The target is an Hpt domain-containing protein from Pseudorhodobacter.

Target sequence: MKPKICTLKPLQNYKMLNFLAQIRMTGKAWVNNVRVAMIDWGRVRELRDEIGTEDFAEVVQLFLEETDEVAEKIRSAMPERDIESALHFLKGSALNLGFRELASMCQVGEKSAAMGQFETIDLNQVIAIYEKSKSAFDIGQKAESAA

Starting minibinder sequence: DARRVMRALLREALELVEELENVSERRKRFLTRVLRRMASPDAEDRRRAFKAAIFLTEIILMQSRDPRDEELIEAILFLVEAHQELQEEEDDDD

In silico complex, binder last:
């Protein structure tokens, strides 16, 4: 089994948390590629509580629309001169809405772009993580609304 | 008085939002709407608007790569916080 660097801090339930702690799914040893919530739901709930559900919904809509636009530019063969700015933008949105894995990946890519090391940046993976995060976010939001 | 200063602070912040060059129109409209709600007669609405204004301003600052806009955004943040300090003083007099 080959380790992959794509770990989330899964917080779905106590049973899953204990399982992950037992395996020591950290970045220093190796990690399984687990599609678990890539979202800091504590941050999401805190933000929603602070600004109210109406403003929060508008923030989420704005974030997703703007991030979708950047993702489409990346899919359309983004020129190297724009990569640092695109990753910087994605990182900011991700950090503030709790998209933790996306934020970490954008941070690494942004630093590489700043050093001119564009060959080390996997933009397809950035898009893939964004799409997975967006799906996880949508599912989790619906679950909290039903509760 | 405090109310007159508070209105002047928000008016200045609204003017600075319009001066931002590398911030999307959607963000400017949202921030403008939120800033105006900081003067709402409803105390709960004012509190939520303040939190939203801080959140939006901090995101815009974090994502900015234009030093001129960054100075304007920092000024907006200062004006929003100053308004909130005066608002909290007015609320304590109740």
């Amino acid at each position: 089994m080959k380790p992959k660097i794509c770990t989330l801090k899964p917080l779905q339930n106590y049973k899953m948390l204990n399982f992950l702690a037992q395996i020591r799914m950290t970045g220093k040893a190796w990690v399984n590629n687990v599609r678990v919530a890539m979202i800091d739901w504590g941050r999401v709930r805190e933000l929603r509580d602070e600004i109210g559900t109406e403003d929060f919904a508008e923030v989420v809509q704005l974030f997703l629309e703007e991030t979708d636009e950047v993702a489409e530019k990346i899919r359309s063969a983004m020129p190297e001169r724009d990569i640092e700015s695109a990753l910087h933008f994605l990182k900011g949105s991700a950090l503030n809405l709790g998209f933790r894995e996306l934020a970490s990946m954008c941070q690494v890519g942004e630093k590489s772009a700043a050093m001119g090391q564009f060959e080390t940046i996997d933009l397809n993976q950035v898009i893939a993580i964004y799409e997975k995060s967006k799906s996880a976010f949508d599912i989790g939001q619906k679950a909290e609304s039903a509760a | 008085d405090a109310r007159r200063v508070m209105r002047a602070l928000l008016r200045e912040a609204l003017e600075l939002v319009e001066e931002l060059e590398n911030v999307s129109e959607r963000r400017k409209r949202f921030l403008t709407r939120v800033l105006r709600r900081m003067a709402s007669p409803d105390a709960e609405d004012r509190r939520r608007a303040f939190k939203a204004a801080i959140f939006l301003t901090e995101i815009i600052l974090m994502q900015s790569r234009d030093p001129r806009d960054e100075e304007l955004i920092e000024a907006i943040l200062f004006l929003v916080e100053a308004h909130q300090e005066l608002q909290e003083e007015e609320d304590d007099d109740d």

All structures and binding effects here are computed predictions, not experimental measurements.

## Step 1

With R33E + R47A + R48S + F55Y in the binder, predicted binding is weaker, and the starting design stays. Binder position 33 loses its salt bridge to target Glu58, and Tyr55 lacks the phenylalanine's contacts with target Val59 and Asn96. New hydrogen bonds from Ser48 to the target's Asp55 and Ile51 backbone apparently do not compensate.

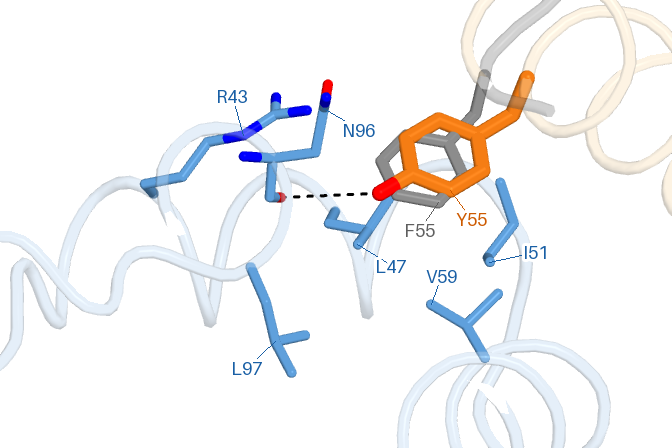
F55Y, with the old side chain gray, the new one orange, and target residues including Leu47, Ile51 and Val59 blue. Here and below, any dashes link polar atoms that lie close in one sampled model; a bond that most other predictions lack is treated as absent in the text.

## Step 2

R26L + F30Y + R37E + R65Q makes predicted binding far weaker. The replaced arginines formed salt bridges with target Glu65, Asp55, Glu84 and Glu110, so lost charge pairing is a plausible cause. The variant cannot be placed reliably, leaving its contacts unknown.

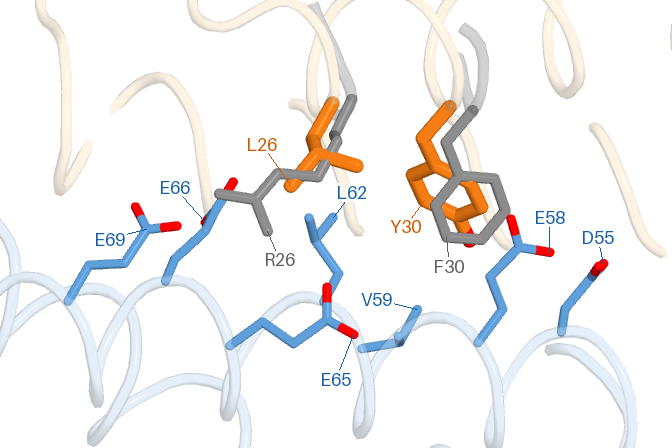
F30Y and R26L laid onto the earlier pose, near target Glu58, Val59, Leu62 and Glu65.

## Step 3

Predicted binding is also far weaker for R37Q + Q63R + S64T. The substitutions remove Arg37, which paired with target Asp55, and Gln63, which hydrogen-bonded to the target's Ser93 and Phe89 backbone. Either loss could matter, but the modelled complex is too uncertain to interpret.

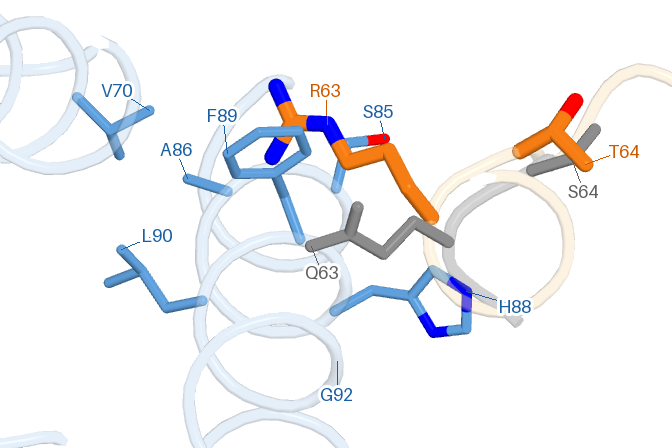
Q63R and S64T laid onto the earlier pose, near target His88, Phe89 and Gly92.

## Step 4

R27F + R33H + R47H gives weaker predicted binding. Binder Phe27 still lies against target Leu62 but cannot form the arginine's salt bridge to target Glu66, and His33 loses the link to target Glu58. This acidic stretch seems to prefer positive partners.

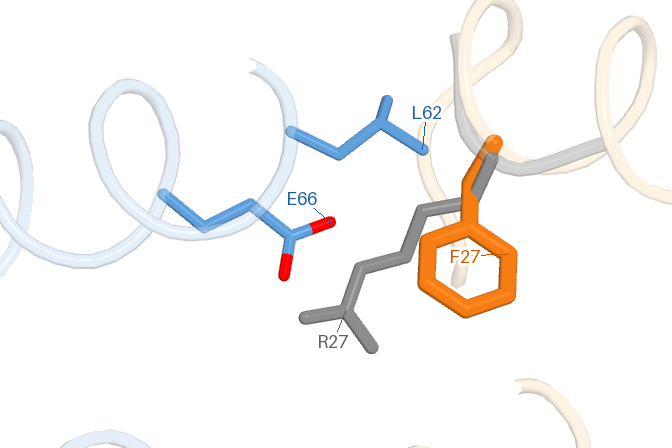
R27F beside target Leu62 and Glu66, with the old binder laid onto the new pose.

## Step 5

A82N leaves predicted binding about the same and is not kept. Neither side chain makes a lasting contact with the target from this position in binder helix 4.

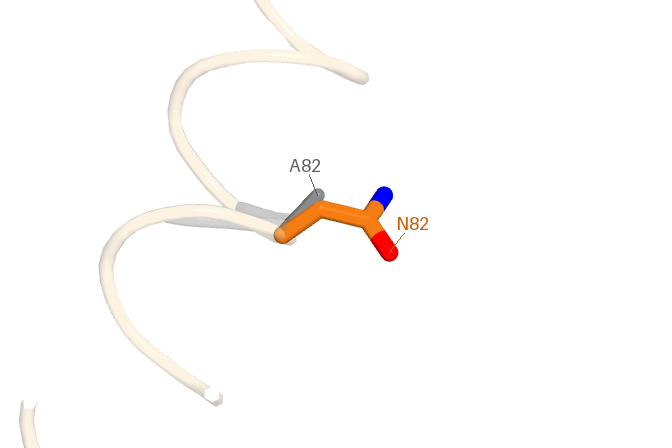
A82N, with the old binder laid onto the new pose and no target residue near enough to draw.

## Step 6

With R48H, predicted binding is stronger, making this the best design so far. In binder helix 3, His48 keeps the contact with target Ile51 and adds the adjoining loop residue, Gly52. The compact ring may fit this helix end better than a long arginine.

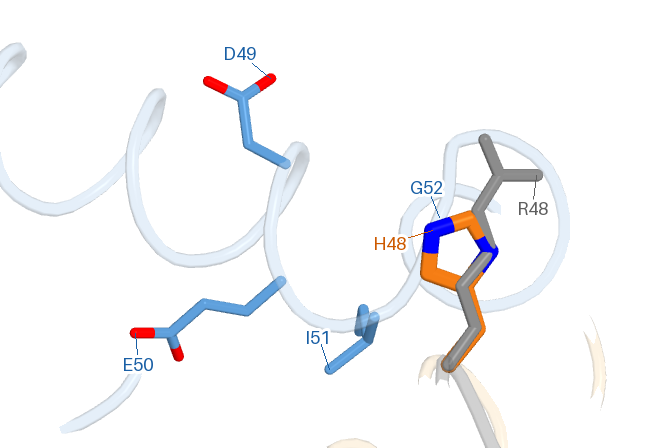
R48H near target Ile51 and Gly52, with the old binder laid onto the new pose.

## Step 7

A52E + F55I + R65H + E81Q leaves predicted binding far weaker than for the best design so far. No dependable pose emerges. Binder Ala52 sat against target Ile51 and Asp55, where glutamate could be crowded and repelled, and isoleucine may not cover target Leu47 and Val59 as Phe55 did.

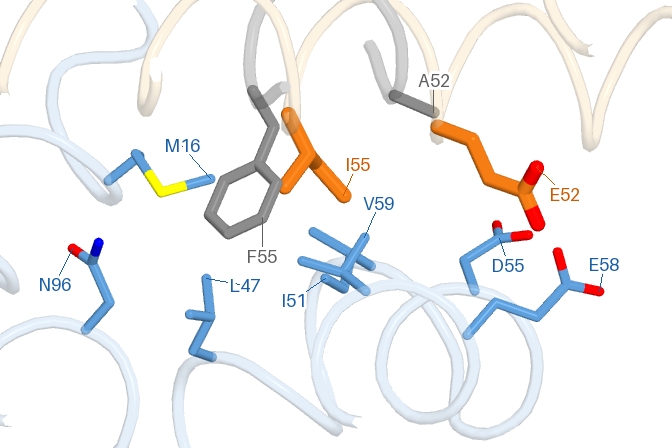
F55I and A52E with target Leu47, Ile51, Asp55 and Val59.

## Step 8

M62Y + A82N yields stronger predicted binding, and both carry forward. Binder Tyr62 retains the backbone hydrogen bond to target His88, adds a hydrogen bond to target Lys91, and reaches target Met16 and Leu20. The pose shifts, bringing Phe55 and Ile59 against target Phe63, and Asn82 against target Leu8. Since A82N alone changed little, the tyrosine is the likelier contributor, though Asn82 may help in this pose.

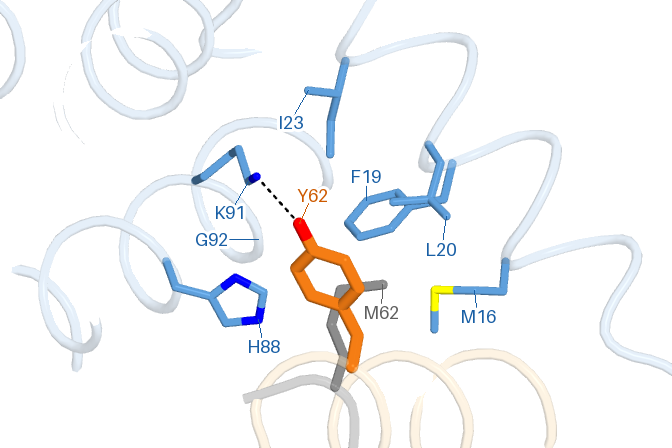
M62Y among target Met16, Leu20, His88 and Lys91.

## Step 9

Predicted binding is weaker after A52M. The longer side chain additionally reaches target Val59, but the binder moves, parting His48 from target Gly52 and Phe78 from target Leu8. Extra bulk here probably disturbs the surrounding fit.

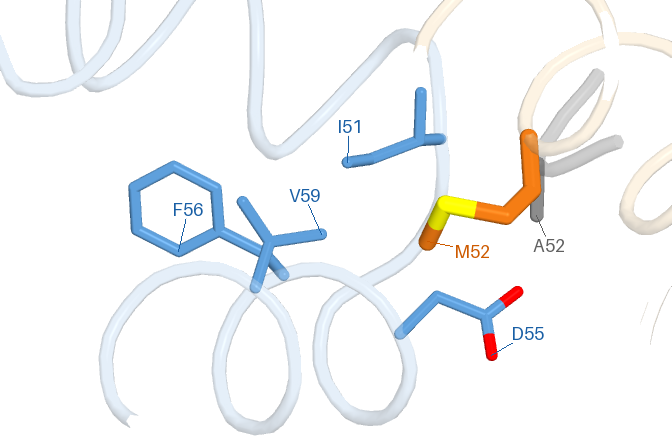
A52M beside target Ile51, Asp55 and Val59.

## Step 10

For A8R + K51N + E58K + F78G, predicted binding is stronger, and all four are kept. Binder Asn51 removes a positive charge near target Lys15 and hydrogen-bonds to the backbone of target Glu50. In the shifted pose, Lys58 rests on target Met16, Gly78 gives up contacts with target Leu8 and Leu11, and Arg8 has no stable partner. Relief of repulsion may help, but no substitution is tested alone.

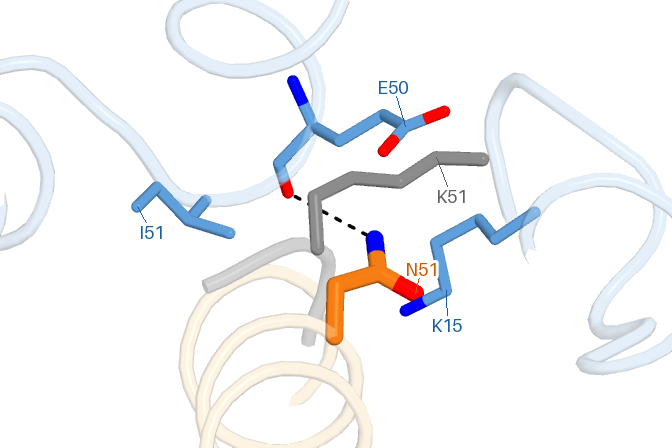
K51N with target Lys15, Glu50 and Ile51.

## Step 11

F30E + A52G + Q63H + D91M results in far weaker predicted binding. Binder Phe30 covered target Asp55, Glu58 and Val59, whereas glutamate puts a like charge beside that Glu58. His63 still touches target Phe89 but lacks the glutamine's hydrogen bonds, and Gly52 only grazes target Ile51. Each could contribute.

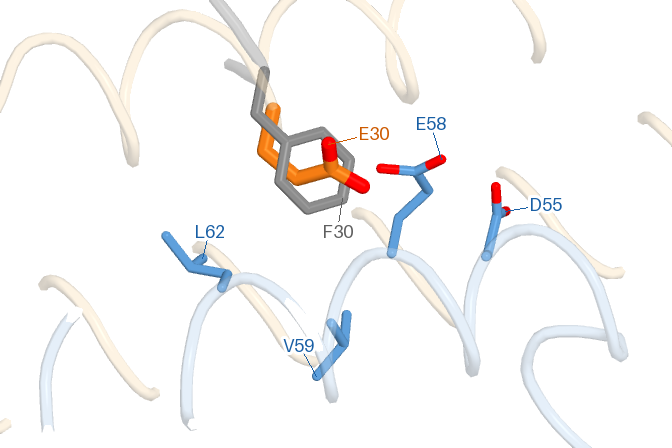
F30E facing target Asp55, Glu58 and Val59.

## Step 12

With R27E + L77V, predicted binding is far weaker. Binder position 27 trades a salt bridge to target Glu66 for a negative charge near target Glu65 and Glu66. Position 77 has no consistent target contact before or after, so repulsion is the more likely explanation.

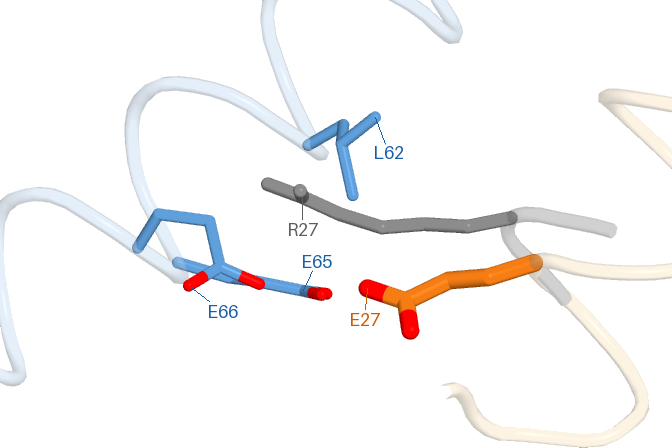
R27E near target Leu62, Glu65 and Glu66, with the old binder laid onto the new pose.

## Step 13

R27V + Y62W + E88M likewise makes predicted binding far weaker. Binder Val27 cannot pair with target Glu66. Trp62 stays against target His88 and Gly92, but the hydrogen bonds to target His88 and Lys91 disappear, suggesting that nonpolar contact does not make up for these polar links.

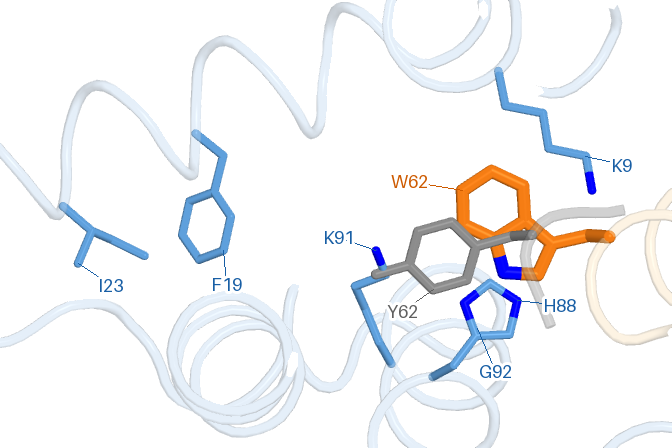
Y62W beside target His88, Lys91 and Gly92.

## Step 14

Predicted binding becomes far weaker with R8A + N51R + K58E + Y62M. Binder Met62 lacks the hydrogen bond to target Lys91, and position 51 swaps its hydrogen bond to the target Glu50 backbone for a salt bridge with that residue. These losses may matter, but contacts also appear elsewhere, and the size of the drop is not readily explained.

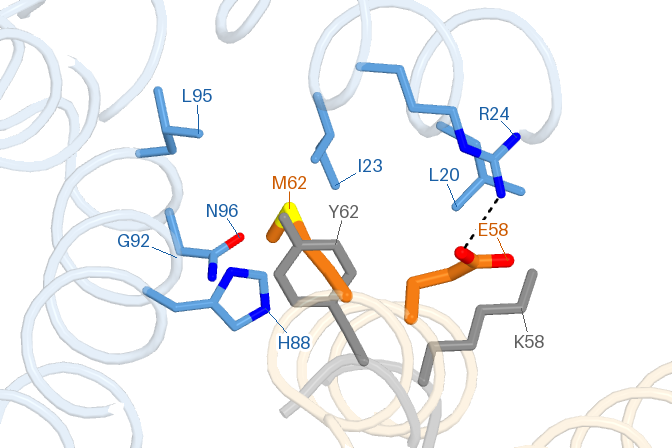
Y62M and K58E with target Leu20, His88 and Gly92.

## Step 15

R26M + I59K produces far weaker predicted binding. Binder Met26 keeps contact with target Leu62 but loses the salt bridge to target Glu65. Lys59 hydrogen-bonds to the target's Ser93 and Gly92 backbone, yet holding a charge against target Phe63 may cost more than those bonds return.

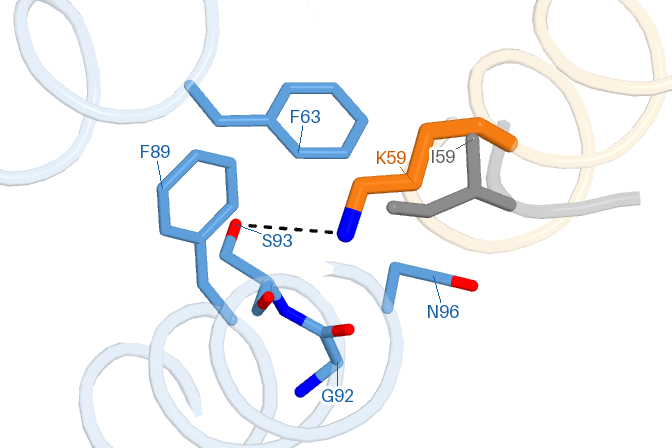
I59K near target Phe63, Gly92 and Ser93.

## Step 16

With L56M + I59A + R65Y, predicted binding is stronger, and the set is kept. Binder Tyr65 lies against target Ser85 and His88, where the arginine had retained only the serine contact. Met56 and Ala59 only brush the surface around target Phe63. As the pose shifts, Ser24 hydrogen-bonds to target Glu66 and Arg26 gains a salt bridge to target Glu69, so the benefit may come from reseating the binder as a whole.

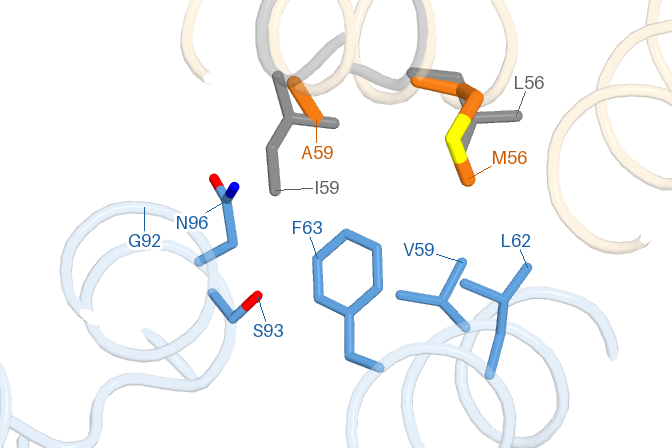
I59A and L56M with target Val59, Leu62, Phe63 and Asn96.

## Resulting design

The step 16 design is the overall best, with a confidently modelled interface and far stronger predicted binding than the start. It carries A8R + R48H + K51N + L56M + E58K + I59A + M62Y + R65Y + F78G + A82N.

Final sequence: DARRVMRRLLREALELVEELENVSERRKRFLTRVLRRMASPDAEDRRHAFNAAIFMTKAILYQSYDPRDEELIEAILGLVENHQELQEEEDDDD

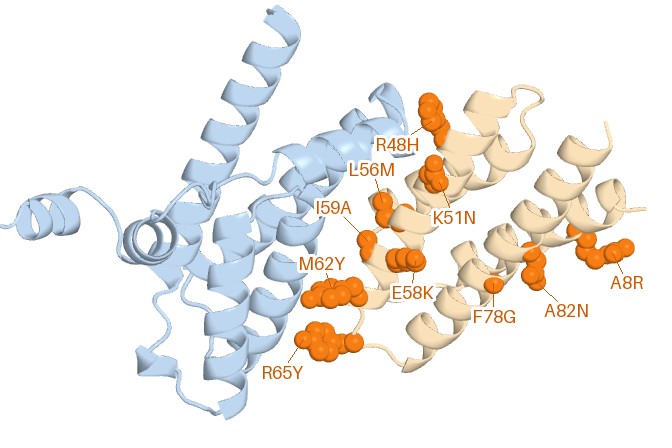
The final complex, with the target pale blue, the binder pale orange, and side chains that differ from the start as orange spheres.

Although most evidence comes from combined substitutions, the predictions favor a positively charged binder helix 2. Its Arg26, Arg27, Arg33 and Arg37 pair with the target's acidic run of Asp55, Glu58, Glu65, Glu66 and Glu69, while Phe30 covers target Val59.

In binder helix 3, they favor compact His48, neutral Asn51 and small Ala52 around target Glu50 to Gly52, and Phe55 on the hydrophobic patch of target Leu47, Val59 and Phe63. Binder Tyr62 and Gln63 supply packing and hydrogen bonds along target His88 to Ser93, with the ring of Tyr65 alongside.

The predictions argue against neutralizing or reversing the helix 2 arginines, placing acids at binder positions 30 or 52, adding bulk at 52 or charge at 59, and giving up the hydrogen bonds at 62 and 63.